Interviewer: The target is a FecR N-terminal domain-containing protein from Burkholderiales genera incertae sedis, possibly just one domain of it. What is the site like?

Designer: It is a largely helical surface of aromatic, aliphatic and polar side chains, with an adjoining loop. All the structures and outcomes we discuss are computed predictions, unverified by measurement.

Interviewer: The target sequence is: MSSDQDREDPAQELAMQAAWEWVMKAHEQPLGDVELDALNRWLDADPRHRTAHAQASRLWLLSGLVPPAHDDDGLPH

The starting binder, a 115-residue nanobody, is: QLQLVESGGGLVQAGGSMRLSCAASRNITKFIMGWHRQAPGKQRELVAKIVFRLTIYADSVKGRFTISRDNTKNTVYLQMNSLKVEDTAVYYCAALDMDTAEKYWGQGTQVTVSS

Predicted starting complex, target first:
Amino acid sequence: MSSDQDREDPAQELAMQAAWEWVMKAHEQPLGDVELDALNRWLDADPRHRTAHAQASRLWLLSGLVPPAHDDDGLPH
Amino acid sequence: QLQLVESGGGLVQAGGSMRLSCAASRNITKFIMGWHRQAPGKQRELVAKIVFRLTIYADSVKGRFTISRDNTKNTVYLQMNSLKVEDTAVYYCAALDMDTAEKYWGQGTQVTVSS
Repeated sequence: MSSDQDREDPAQELAMQAAWEWVMKAHEQPLGDVELDALNRWLDADPRHRTAHAQASRLWLLSGLVPPAHDDDGLPH
Repeated sequence: QLQLVESGGGLVQAGGSMRLSCAASRNITKFIMGWHRQAPGKQRELVAKIVFRLTIYADSVKGRFTISRDNTKNTVYLQMNSLKVEDTAVYYCAALDMDTAEKYWGQGTQVTVSS
């Protein structure tokens, strides 16, 4: 069984674009009840939406991290 | 692959202004772009980052620094106003590929703020 079927480029790209809009919106200000409900409905609509949102959230975190400047930290802060 | 070239650093008096530029070798639409800095004896820290229209700043620079991008020039800027001696650092342009999670760094440009 190939995993290539899980890489539908157009649907994945649309999911990623929408995921970034959700991440940006939540970062600009806390989501209210209506917006949070809309996010949850969107996340539940398609497994690719949950995957994309998790990936965008992870990439956003990583973009603020740096390589260790010195020996003992091992991880970017 | 992405190459990043910083420019605009140098010596500036406290209270002055300076604009850093970061030219990317190709389209940066699918990258999270940012500026980091490392002062002597300190760990490198995030200064600002931008993805699409969202911008985020470190608390120490809010209101004084502005990150922006010019889509037609594949260039990201950092406008630095009201500079303080503690802003002295090597400033690095950074890019994170949204598709692959690969991170790219420029070589850095020295900013020195004299009192």

Numbering is sequential along each chain, with no antibody scheme. The first candidate combines K30Y, I32D and K103M. Binder Lys30 forms a salt bridge with target Glu13, and Ile32 rests against target Trp20, Leu59 and Ser63. Binder Lys103 hydrogen-bonds to the target backbone at Leu62, Ser63 and Leu65. Is binding increased, decreased or unchanged?

Designer: Decreased, by prediction, and the binder has no reliable placement. Burying a charge at position 32 or losing hydrogen bonds at 103 could be responsible, but the changes cannot be separated. The starting sequence remains our working design.

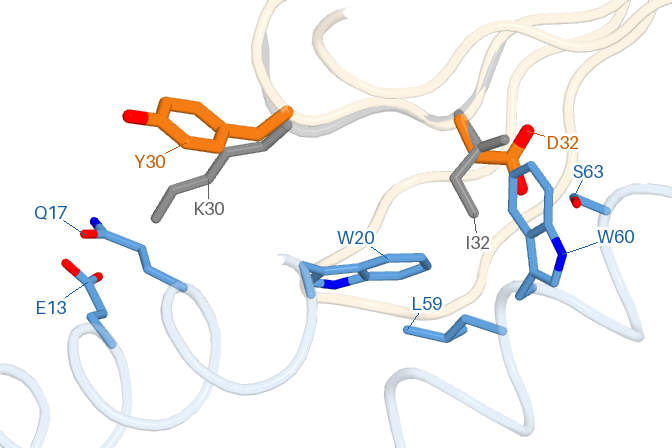
I32D and K30Y laid onto the earlier pose near target Glu13, Trp20, Leu59 and Ser63, with old side chains gray, new ones orange and target residues blue. Only one of the repeated predictions is pictured each time, with dashes for its possible hydrogen bonds; only those that persist from model to model count as bonds in the text.

Interviewer: K103R alone replaces that backbone-binding lysine in CDR3. Does it leave binding better or worse?

Designer: Neither; predicted binding is about equal, so lysine stays. Arginine bonds to the target backbone at Leu62 and Leu65 but no longer Ser63, while binder Arg53 gains a salt bridge to target Glu21. Either positively charged donor seems to serve here.

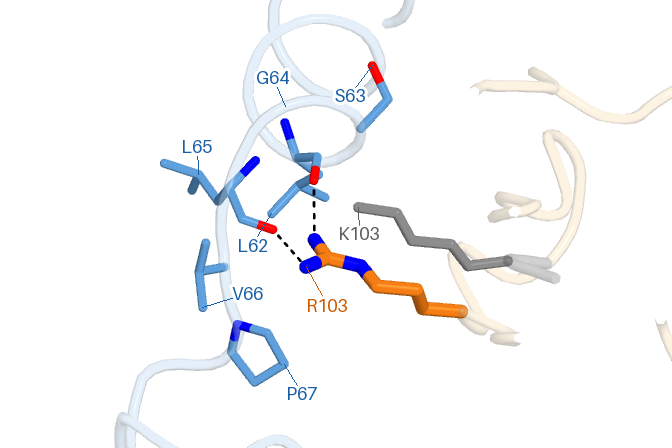
K103R beside the target stretch from Leu62 to Pro67.

Interviewer: I32L alters the CDR1 residue touching target Trp20, Leu59 and Ser63. Should we expect an improvement?

Designer: No, expect no meaningful difference, and it is not kept. Leucine retains target Trp20 and Ser63 but misses Leu59. Elsewhere, binder Ile56 gains target Glu28 and binder Leu96 loses target Leu62, so the rearrangements may roughly cancel.

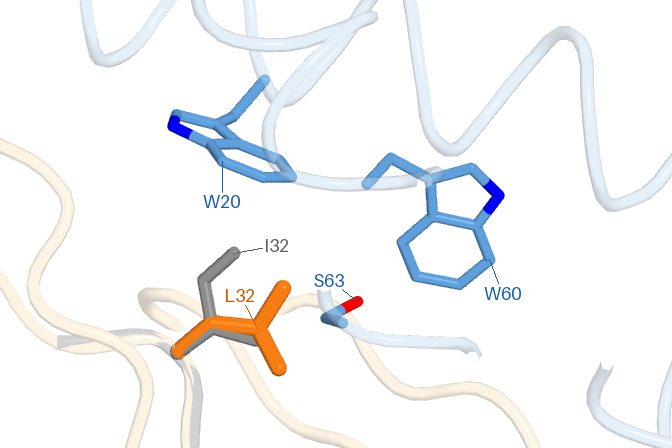
I32L near target Trp20, Trp60 and Ser63, with the old binder laid onto the new pose.

Interviewer: In the binder's CDR2, Lys49 lies against target Trp60 and hydrogen-bonds to its backbone and to Ser63. Is K49R favourable or unfavourable?

Designer: Favourable, as modelled, and it enters the working design. Arg49 preserves those interactions and adds packing against target Ser63, as does binder Lys103. Binder Arg53 pairs with target Glu21 and Ile56 reaches target Glu28, though the Lys30 salt bridge goes. Arginine's broad, flat guanidinium group probably fills this spot better while still donating hydrogen bonds.

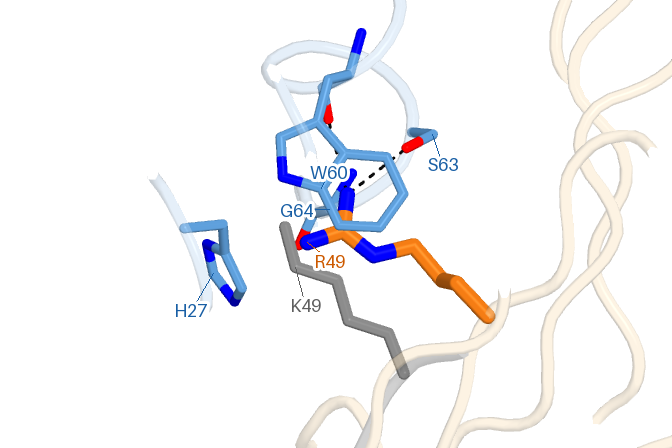
K49R among target His27, Trp60, Ser63 and Gly64.

Interviewer: Take I32W, L96K and K103R together. Binder Ile32 and Leu96 share target Leu59 and Ser63, Leu96 also meets target Leu62, and Lys103 holds the neighbouring backbone. Does binding rise?

Designer: No, it is predicted to fall sharply, with no dependable pose. K103R was neutral earlier, so suspicion falls on the bulky tryptophan or on the new lysine's charge among the target's leucines.

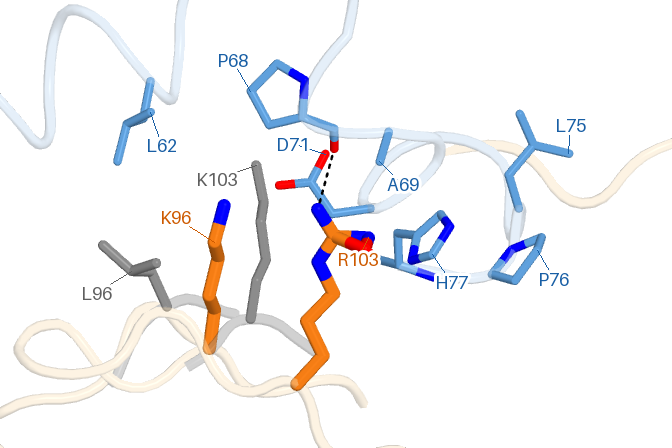
K103R and L96K with target Leu62, Pro68, Asp71 and Leu75.

Interviewer: Another candidate has R53G, T55V and L96K. Binder Arg53 pairs with target Glu21, Thr55 grazes target Met24 and Glu28, and Leu96 covers the target's leucines. Is affinity expected to increase?

Designer: No, a large decrease is expected, and no convincing complex emerges. L96K appears in both of these combinations, which suggests that charge is unwelcome there, although neither isolates it.

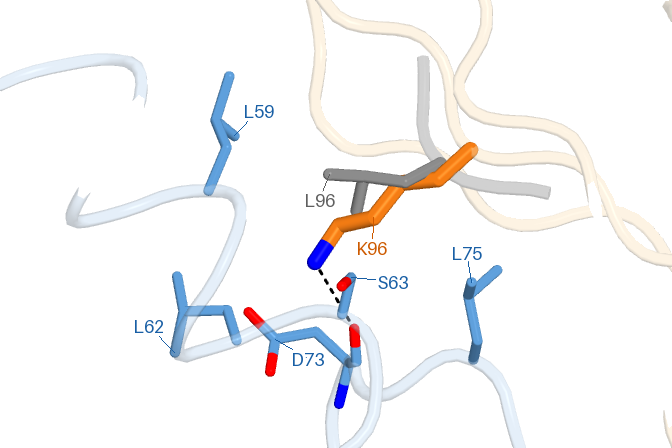
L96K near target Leu59, Leu62, Ser63 and Asp73.

Interviewer: L96H changes only that CDR3 leucine, which touches target Leu59, Leu62 and Ser63. How would you classify its effect?

Designer: Predicted binding is decreased. Histidine keeps target Leu62 and Ser63 but loses Leu59, and binder Lys103 loses its bond to the target's Leu62 backbone. A polar ring probably matches this greasy patch less well.

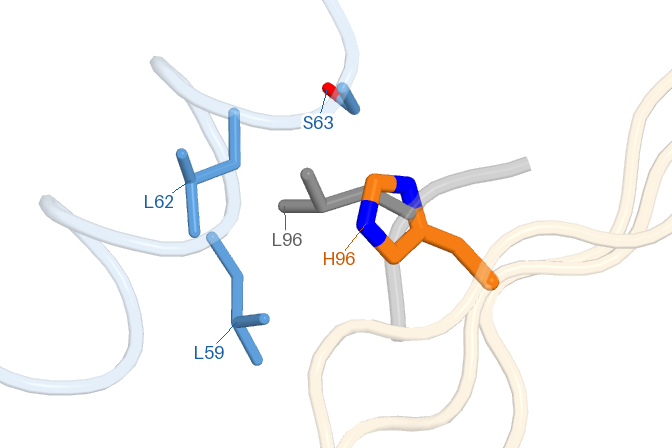
L96H beside target Leu59, Leu62 and Ser63.

Interviewer: R49V replaces the arginine that packs and hydrogen-bonds at target Trp60 and Ser63. Better or worse?

Designer: Worse, in the prediction. Valine only brushes target Trp60, the binder shifts, and the salt bridge to target Glu21 disappears. A short hydrocarbon side chain offers neither arginine's reach nor its hydrogen bonds, which likely explains the decline.

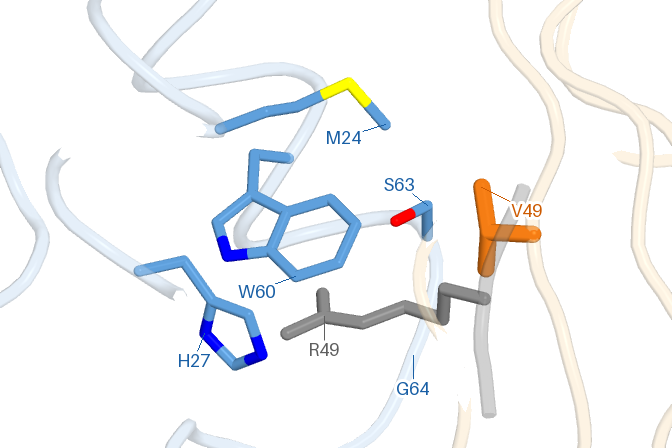
R49V with target Met24, His27, Trp60 and Ser63.

Interviewer: Binder Lys103 bonds to the target backbone at Leu62, Ser63 and Leu65. Would K103L improve matters?

Designer: No, expect a decline. Leucine makes no lasting contact, and binder Arg49 also loses its bond to the target's Trp60 backbone. Where a helix ends, exposed carbonyl oxygens welcome positive donors, which may be why lysine and arginine suit this position.

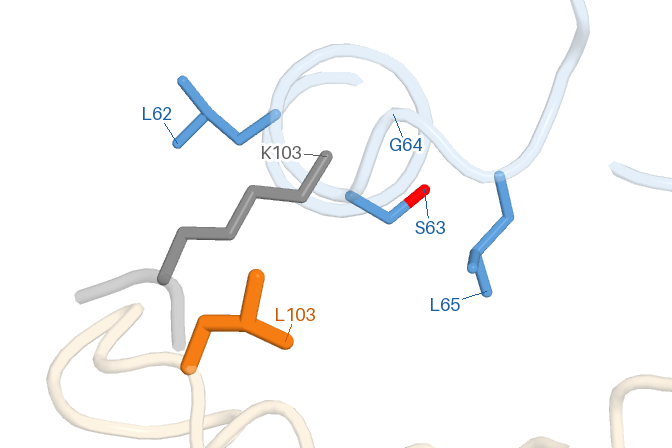
K103L beside target Leu62, Ser63, Gly64 and Leu65.

Interviewer: In the working design, Val51 of CDR2 sits against target Trp20 and Met24. Is V51G favourable or unfavourable?

Designer: Unfavourable, as computed. Glycine scarcely reaches target Glu21 and Met24, and the pose moves, with binder Ile32 leaving target Leu59 and Ser63 for Met24. Removing the valine side chain plausibly opens a gap that its neighbours shift to fill.

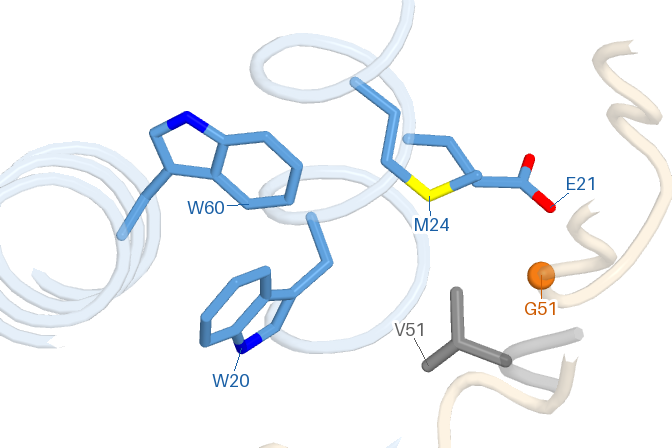
V51G near target Trp20, Glu21, Met24 and Trp60.

Interviewer: Consider I32T, F52V and I56L. Binder Ile32 and Phe52 both touch target Trp20, while Ile56 spans target Met24, His27, Glu28 and Trp60. Does binding rise?

Designer: No, modelled binding falls steeply, and the binder's position becomes uncertain. Shrinking both residues may strip hydrophobic cover from target Trp20, but I56L could contribute too.

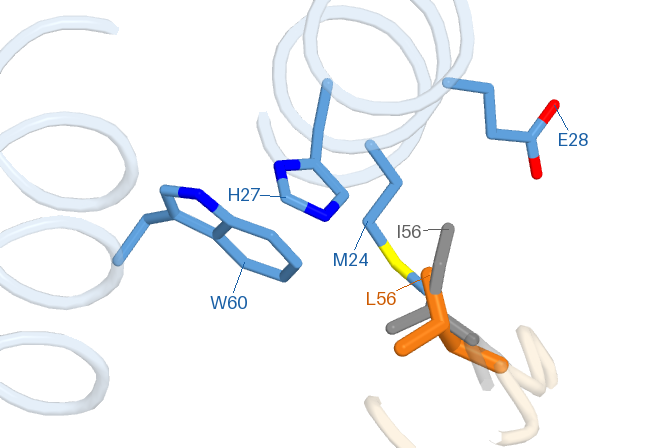
I56L among target Met24, His27, Glu28 and Trp60.

Interviewer: L96F puts an aromatic ring where leucine meets target Leu59, Leu62 and Ser63. Is higher affinity expected?

Designer: No, a decrease is expected. Phenylalanine touches the same residues, but binder Ile32 loses target Leu59 and Ser63, and framework Arg44 loses target Val66. The larger ring may prop the surfaces apart, so size appears to matter alongside hydrophobicity.

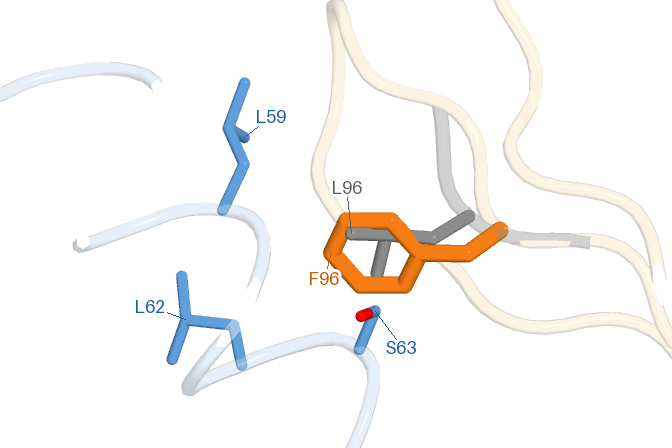
L96F against target Leu59, Leu62 and Ser63.

Interviewer: R49L puts leucine in place of the arginine bonded to target Trp60 and Ser63. Is binding increased, decreased or unchanged?

Designer: Greatly decreased, by prediction, with no trustworthy pose. Like valine, leucine has no side-chain donor, which supports a need for hydrogen bonding here. The contacts do not explain why it fares worse than valine.

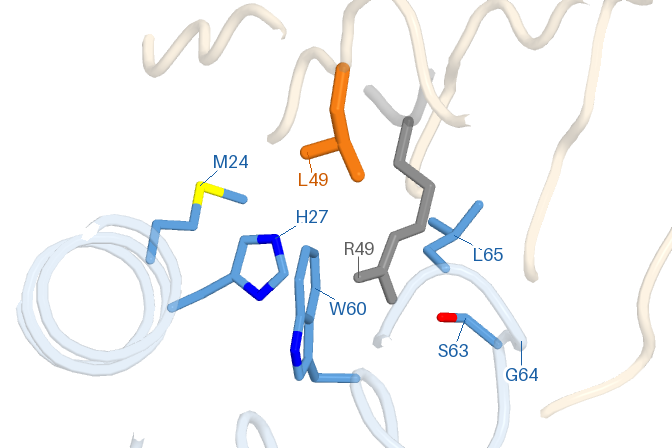
R49L near target His27, Trp60, Ser63 and Gly64.

Interviewer: Ala101 in the binder's CDR3 only skims target Leu59 and Leu62. With A101L, does the candidate hold the target better or worse than the working design does?

Designer: Worse, as modelled. Leucine does settle against both target leucines, and no contact is lost elsewhere, so the contacts leave this unexplained. Added packing does not guarantee a better design.

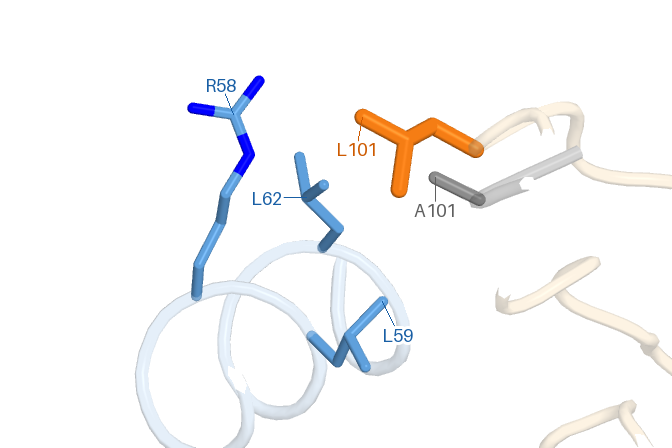
A101L beside target Arg58, Leu59 and Leu62.

Interviewer: I32L comes up again, now alongside Arg49. The isoleucine still touches target Trp20, Leu59 and Ser63. Should we expect improvement?

Designer: No, expect a decline this time. Leucine again keeps target Trp20 and Ser63 and gives up Leu59, now with no gain elsewhere. Isoleucine's branching may fit this arrangement more closely. A change that is neutral in one design can be costly in another.

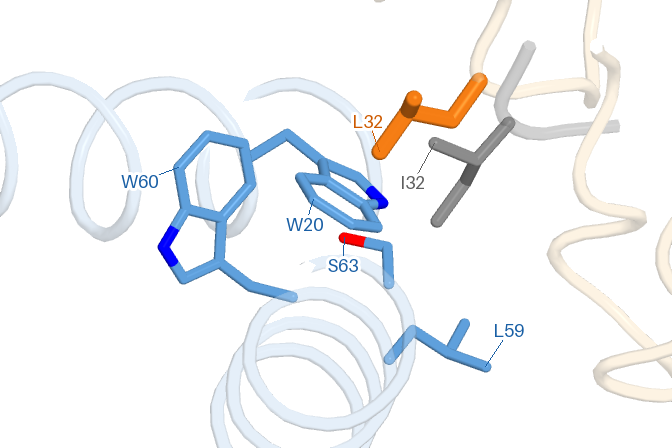
I32L with target Trp20, Leu59, Trp60 and Ser63.

Interviewer: Now I32L is joined by L54V and D97N. Besides those Ile32 contacts, binder Leu54 lies on target Trp20, Glu21 and Met24, and Asp97 grazes target Leu59. Favourable or unfavourable?

Designer: Unfavourable, in the prediction. Binder Leu32 touches only target Trp20, Val54 loses that tryptophan, and Asn97 has no stable partner. Binder Arg49 and Lys103 also lose bonds to the target backbone at Trp60 and Ser63, respectively. Looser packing may be the cause, but I32L is already costly alone, so the other changes' shares are unclear.

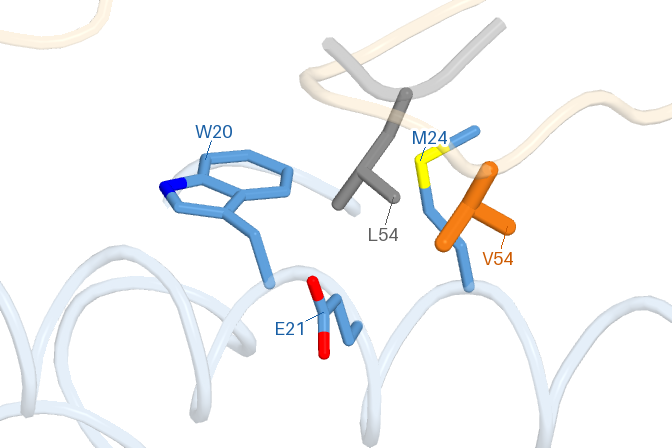
L54V beside target Trp20, Glu21 and Met24.

Interviewer: I32K places lysine where isoleucine meets target Trp20, Leu59 and Ser63. Is affinity expected to increase?

Designer: No, a large decrease is expected, and the binder finds no settled placement. This largely nonpolar spot probably cannot repay the cost of removing water from a charge. That also fits the earlier combination containing aspartate here.

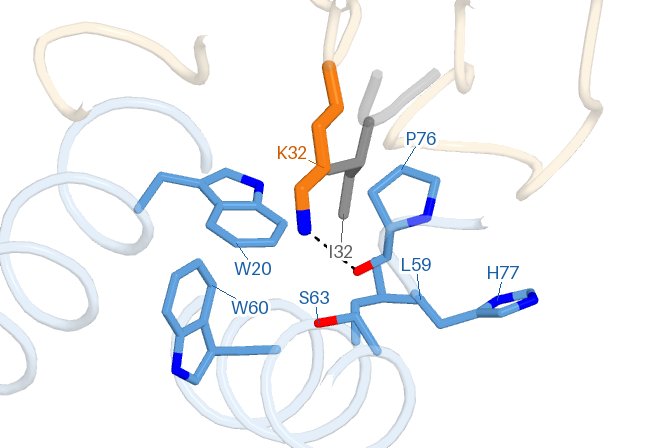
I32K near target Trp20, Leu59, Trp60 and Ser63.

Interviewer: Take R49K, M98P and A101G. Binder Arg49 bonds to target Trp60 and Ser63, Met98 now touches target Trp20, and Ala101 skims the target's leucines. Does binding rise?

Designer: No, computed binding falls a long way, leaving no clear pose. R49K undoes the earlier gain, but the starting design docks with lysine there. Proline's rigidity and glycine's flexibility may additionally disturb CDR3.

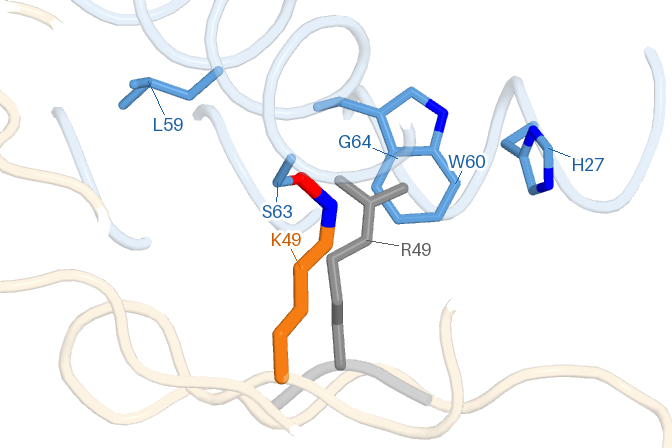
R49K among target His27, Leu59, Trp60 and Ser63.

Interviewer: Consider R53S, I56A and M98L. Binder Arg53 pairs with target Glu21, Ile56 spans target Met24, His27, Glu28 and Trp60, and Met98 touches target Trp20. Is binding increased, decreased or unchanged?

Designer: Greatly increased, by prediction, and all three enter the working design. Binder Ser53 has no persistent contact, Ala56 keeps only target Trp60, and Leu98 stays on target Trp20. Meanwhile, binder Ile32 gains target Trp60 and Arg49 gains target Gly64. Smaller CDR2 side chains may let the centre of the interface seat more closely, but no single change can take the credit.

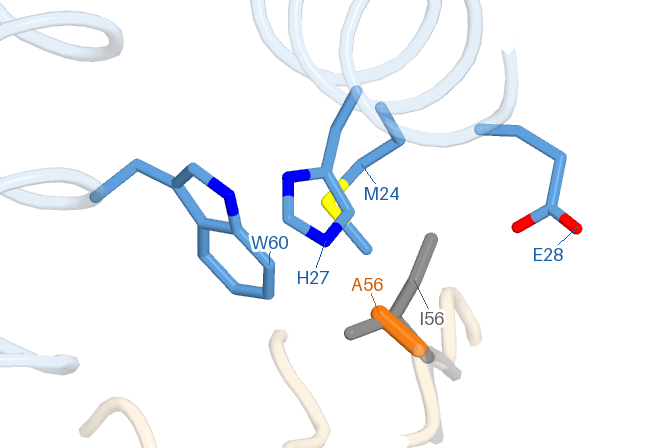
I56A with target Met24, His27, Glu28 and Trp60.

Interviewer: Which design is best overall?

Designer: The one carrying K49R, R53S, I56A and M98L. It is predicted to bind far better than the start, with moderate confidence in its modelled interface.

Its sequence is: QLQLVESGGGLVQAGGSMRLSCAASRNITKFIMGWHRQAPGKQRELVARIVFSLTAYADSVKGRFTISRDNTKNTVYLQMNSLKVEDTAVYYCAALDLDTAEKYWGQGTQVTVSS

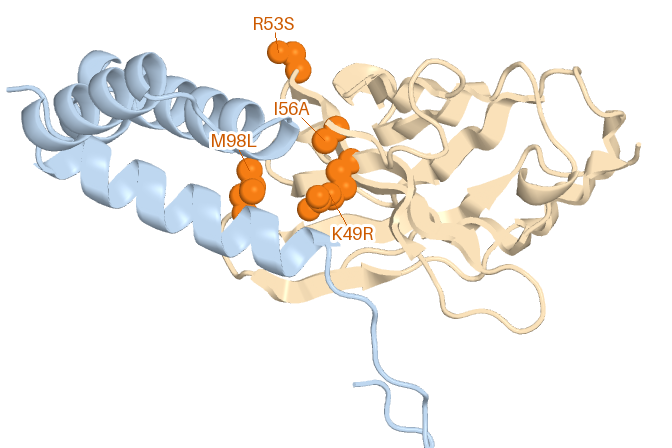
The final complex, with the target pale blue, the binder pale orange and the side chains of K49R, R53S, I56A and M98L as orange spheres.

Interviewer: So what does this target want from a binder?

Designer: The predictions favour a closely fitted hydrophobic centre flanked by positive hydrogen-bond donors. Binder Ile32, Val51, Phe52, Leu54 and Leu98 gather around target Trp20, while Ile32 and Leu96 cover target Leu59 and Ser63. Arginine is preferred at binder position 49, bonding to target Trp60 and Ser63. Position 103 suits lysine, or apparently arginine, facing the target backbone where helix turns into loop.

At the edges, binder Arg44 and Trp105 meet the target loop around Pro67, and binder Lys62 pairs with target Glu28. Small residues at binder positions 53 and 56 are favoured, at least together with Leu98, and the salt bridge to target Glu21 appears dispensable.

In the binder, the predictions argue against charge at 32, rings and probably charge at 96, glycine at 51, leucine at 101, and trading the donors at 49 or 103 for hydrocarbon side chains.